The target is a DUF4325 domain-containing protein from an unclassified Pseudoalteromonas, and the sequence used may be just one domain of it. Its binding site is a patch of loops and neighboring helices, where hydrophobic side chains lie beside hydroxyl groups and charges.

Target sequence: MFKKLSKDFSKIPFGRSKIDGKDNGTKFREVHLRKWVSDCLASDEHLELDLNDLDIPMTSSFMEESFGGLIRFGYVEKADLLRILKLKSDDMSYIYEINEYISNAIQDPSAIKYDM

Starting minibinder, 89 residues: GLSERRLFRIIRRTLPEILAILGDEPFNVPDMVEAAARAAVSKGAKREEEVQAVVYRTASLILADRPDAARKVKREYRRHLRKHGLPAA

All structures and outcomes here were computed with a prediction model, so real binding may differ.

In the starting model, the binder's second and third helices and adjoining loops covered two stretches of the target, from Phe14 to Lys22 and from Asp55 to Ser61. Each design was compared with the parent sequence, meaning the best one up to that point.

## Design 1: E25Q and A35S

E25Q with A35S scored far below the parent sequence. Binder position 25, in a loop, had no stable contact with either side chain. In the second helix, Ser35 lay against target Thr59 just as Ala35 had, and binder Arg57 gained a hydrogen bond to the backbone of target Asp55. These contacts did not explain the drop.

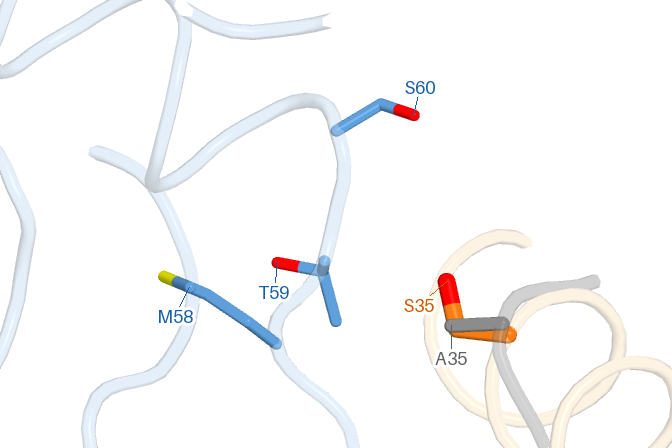
A35S beside target Met58, Thr59 and Ser60, with the old side chain in gray, the new in orange and target residues in blue. In every panel, a dashed line is a polar contact in that particular model; some don't hold up in repeat predictions, and the text doesn't count them.

## Design 2: F27L

F27L was computed to be strongly unfavorable. The binder's loop residue Phe27 had rested against target Phe14 and Asp20, whereas leucine only grazed target Ile19. In this pose, the smaller side chain probably could not replace the broad face of the ring.

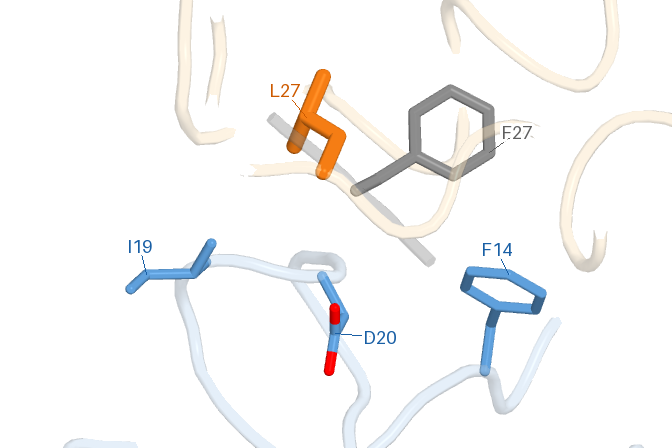
F27L with target Phe14, Ile19 and Asp20.

## Design 3: R66D

R66D was inferior by the score. From a binder loop, Arg66 had formed a hydrogen bond to the backbone of target Ile19, and aspartate kept no lasting contact. Arginine is a long hydrogen bond donor, suited to reaching a backbone carbonyl, a job that a short carboxylate cannot do.

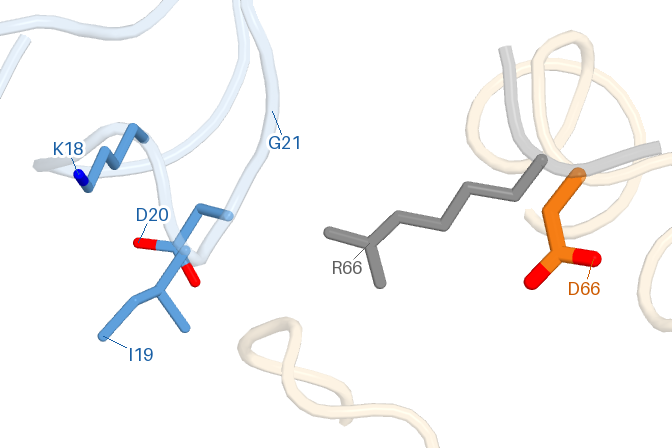
R66D near target Lys18, Ile19, Asp20 and Gly21.

## Design 4: D31R and A39V

Combining D31R and A39V, both in the second helix, gave a design that scored far below its parent. Binder Asp31 had formed hydrogen bonds with target Thr59 and Ser61, including the Ser61 backbone, while Ala39 had sat against target Pro57. The variant could not be placed reliably on the target. Losing a compact acceptor or crowding the proline could each have been responsible.

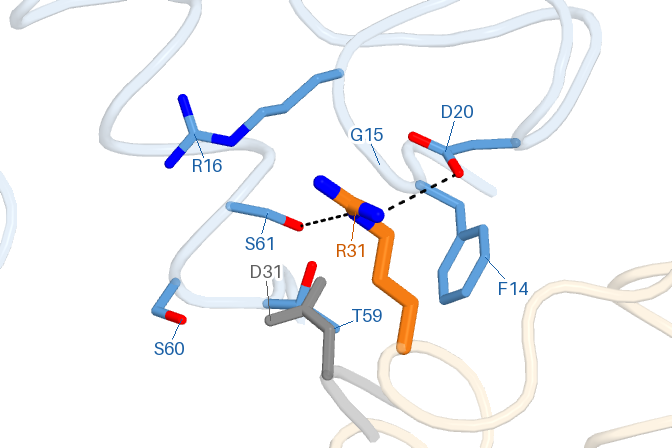
D31R among target Phe14, Gly15, Arg16, Asp20, Thr59, Ser60 and Ser61.

## Design 5: P16A and I62V

P16A with I62V was far superior by the score and became the parent sequence. Binder position 16, in the first helix, made no persistent contact before or after. In the third helix, Ile62 had touched target Phe14 and Ile56, and valine kept only Phe14.

The pose also shifted. Binder Asn28 gained a hydrogen bond to target Asp20, and binder Asp31 settled against Phe14, close to the like charge of Asp20. Binder Pro26 left target Ile19, and Phe27 left Phe14 and Asp20. Removing proline may have steadied the helix, or valine may have allowed a better seating, but neither mutation was tested alone.

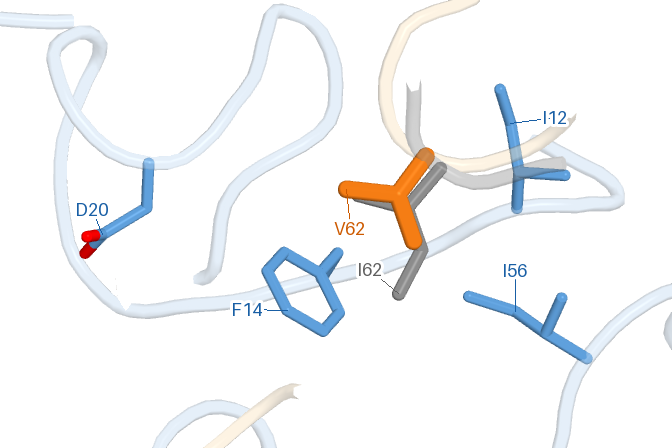
I62V with target Ile12, Phe14, Asp20 and Ile56.

## Design 6: P26Y

P26Y scored below the new parent. The binder's loop proline had no stable contact at this stage, and tyrosine merely brushed target Ile19. The pose moved, taking binder Asp31 from target Phe14 toward Thr59 and the Ser60 backbone, while binder Glu34 lost its contact with Thr59. Proline's rigidity may have helped shape this loop.

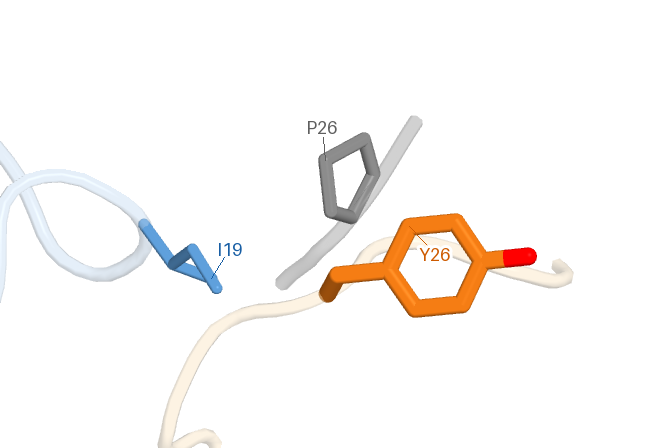
P26Y next to target Ile19.

## Design 7: A35V and V62W

The pairing of A35V and V62W was computed to be highly unfavorable. Binder Val35 pressed against target Phe14, Ile56 and Thr59, where alanine had made only glancing contact, and Trp62 still touched Phe14. Fuller contact thus did not improve the design. Added bulk around Phe14 may have strained the fit, though either mutation could have caused the loss.

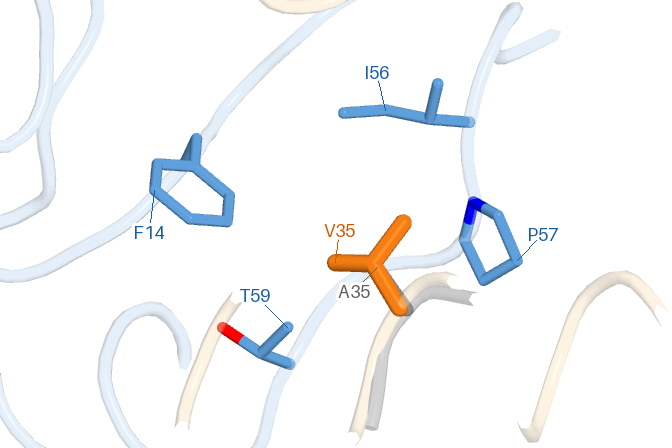
A35V with target Phe14, Ile56, Pro57 and Thr59.

## Design 8: D31R and L61M

D31R with L61M was far inferior by the score. In the parent, binder Asp31 touched target Phe14 and formed a hydrogen bond with Ser61, while Leu61, in the third helix, lay against target Asp55 and Ile56. No dependable binding arrangement emerged for the variant. This echoed design 4 and cast suspicion on arginine at position 31, although it was accompanied by another mutation both times.

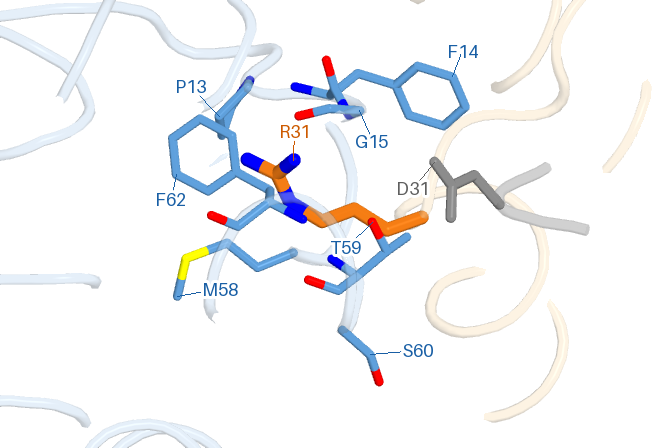
D31R, with the variant laid onto the earlier design's pose, near target Pro13, Phe14, Gly15, Met58, Thr59, Ser60 and Phe62.

## Design 9: T58M

T58M scored above the parent sequence and was carried forward. In the binder's third helix, Thr58 had scarcely reached target Ile56, whereas methionine lay against both Ile56 and Pro57. A longer, flexible, nonpolar side chain plausibly suited this hydrophobic surface. Elsewhere, binder Pro26 and Arg66 regained their contacts with target Ile19, Asn28 met target Phe14, and Leu61 let go of target Asp55.

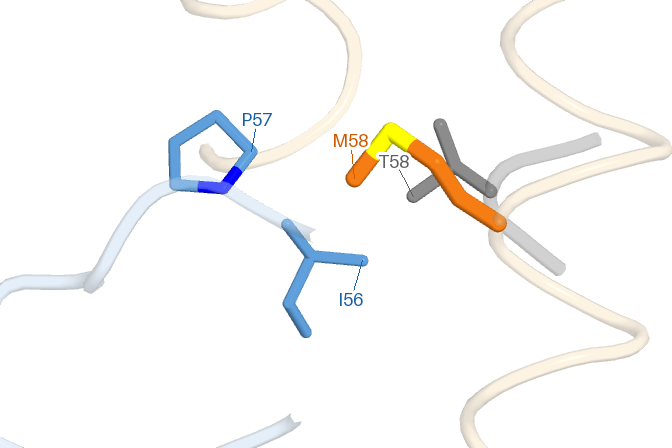
T58M with target Ile56 and Pro57.

## Design 10: A64S

A64S scored about level with the parent, which was retained. Alanine in this binder loop had no regular contact, and serine only skimmed target Ile12 and Lys22. A hydroxyl at this edge apparently added little.

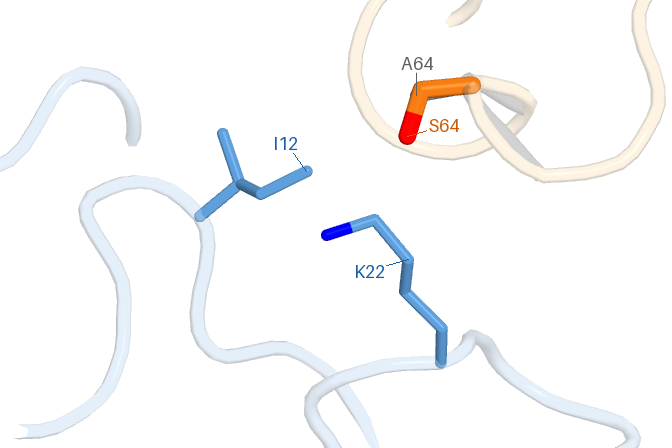
A64S near target Ile12 and Lys22.

## Design 11: M32L and D65G

Together, M32L and D65G were computed to be unfavorable. Leu32, in the binder's second helix, touched target Phe14 as methionine had, but Gly65 kept only a trace of Asp65's contact with target Lys22. Binder Ala35 gained contact with target Ile56, while Asn28 lost Phe14. Glycine removed a negative charge beside a lysine and may have loosened the loop, though leucine could also have contributed.

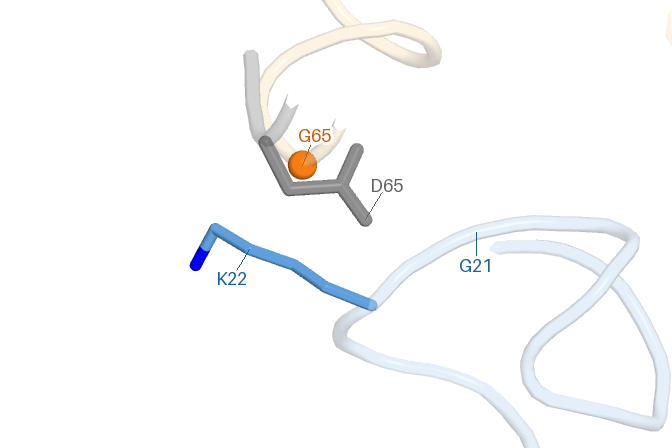
D65G beside target Gly21 and Lys22.

## Design 12: E34R

With E34R, the design scored far below the parent. Glu34, in the binder's second helix, had lain against target Thr59 and Ser60 and formed hydrogen bonds with the side chain and backbone of Ser60. Arginine held no stable contact, and binder Arg66 lost its bond to target Ile19. Although target Glu97 was close enough to make a positive charge look attractive, accepting hydrogen bonds from Ser60 seemed to matter more.

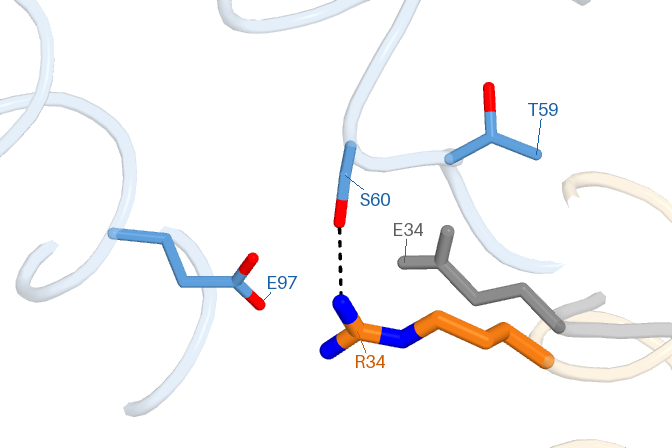
E34R with target Thr59, Ser60 and Glu97.

## Design 13: D65G and H84Y

D65G with H84Y proved far inferior by the score. Binder Asp65 had rested against target Lys22, while His84, in the fourth helix, had no sustained contact. The variant's position on the target was uncertain. Both designs containing Gly65 had now lost ground, but the larger drop here could have involved an effect of Tyr84 on the binder's fold.

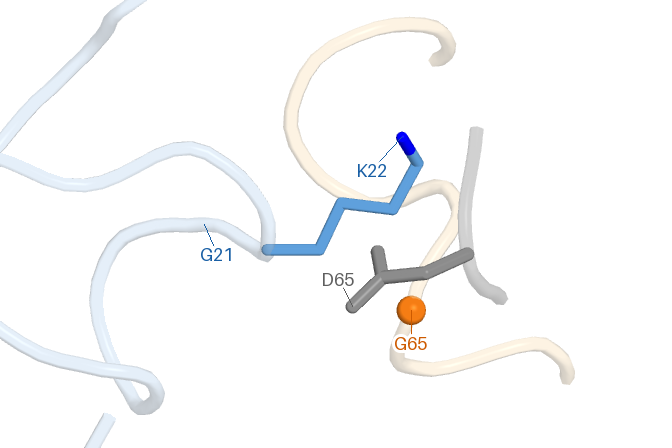
D65G with target Gly21 and Lys22.

## Design 14: E76A

E76A left the score essentially unchanged and was not kept. Neither side chain, in the binder's fourth helix, engaged the target, consistent with a tolerant position away from the interface.

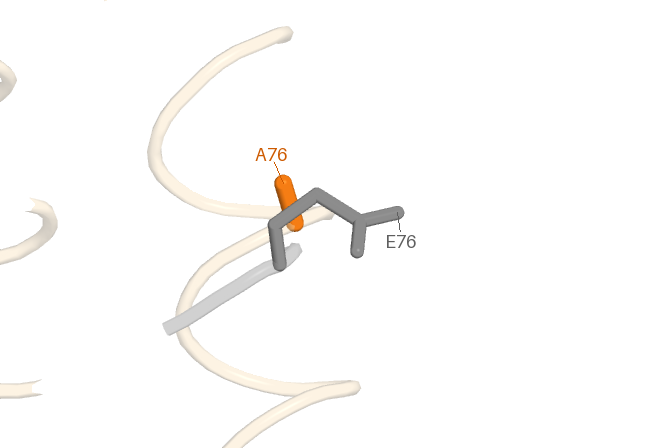
E76A, with no target residue close enough to be drawn.

## Design 15: D68E

D68E was computed to be roughly neutral, so the parent stayed. The mutation lengthened an acidic side chain in the binder's fourth helix, and neither version made lasting contact with the target.

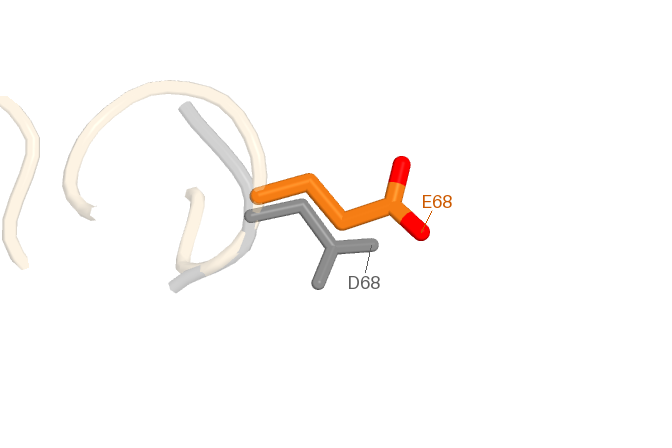
D68E, with no target residue near enough to be shown.

## Design 16: N28I

N28I scored far below the parent sequence. The binder's loop residue Asn28 had touched target Phe14 and Asp20 and formed a hydrogen bond with Asp20. Isoleucine, which has no side-chain donor, lost these contacts. The pose shifted, with binder Pro26 leaving target Ile19 and Asp31 moving from Phe14 to the backbone of Ser60 and Ser61. The amide probably helped anchor the loop.

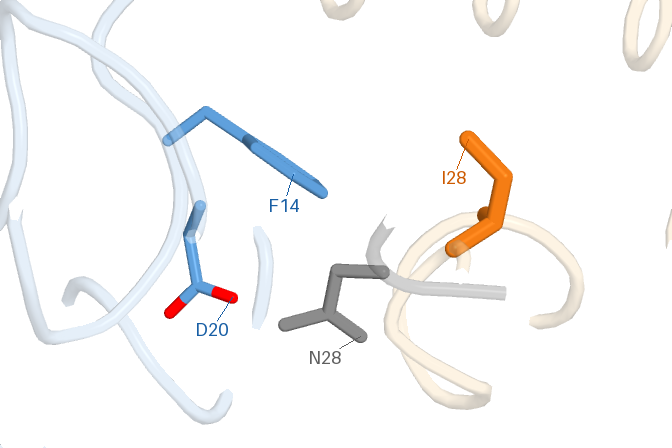
N28I with target Phe14 and Asp20.

## The resulting binder

The best was design 9, carrying P16A, I62V and T58M. It scored far above the starting sequence, and its interface was predicted with confidence.

Final sequence: GLSERRLFRIIRRTLAEILAILGDEPFNVPDMVEAAARAAVSKGAKREEEVQAVVYRMASLVLADRPDAARKVKREYRRHLRKHGLPAA

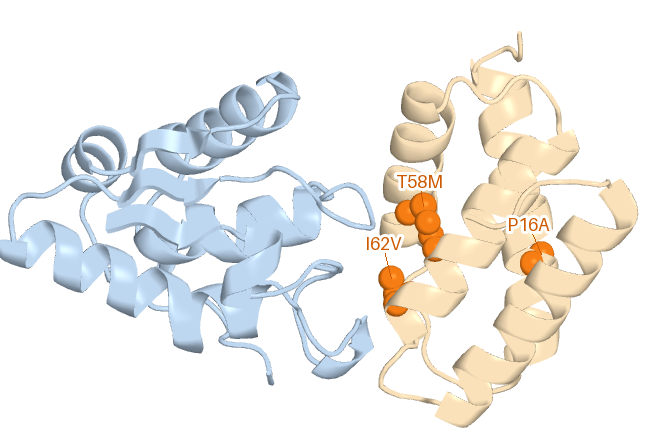
The whole final complex, with the target in pale blue, the binder in pale orange and side chains that differ from the start as orange spheres.

## What the predictions favored

The predictions favored moderately sized nonpolar side chains over the target's hydrophobic patch. Binder Met32 and Val62 met Phe14, Leu61 met Ile12, and Ala39 met Pro57. Methionine at position 58, reaching Ile56 and Pro57, was the one gain traceable to a single mutation.

Around that patch, they favored specific polar partners: a donor at binder position 28 for target Asp20, a long donor at 66 for the Ile19 backbone, and carboxylates at 34 and probably 31 for Ser60 and Ser61. Binder Arg38 formed a salt bridge with target Glu97, though it was never varied, and Asp65 lay against target Lys22.

Mutations to avoid, by the score, were E34R, N28I, R66D, P26Y and, at least in the starting pose, F27L. Arginine at 31, glycine at 65 and added bulk at 35 or 62 were also suspect, but were only tested in pairs. Nearby like charges were a poor reason to replace a residue already making hydrogen bonds.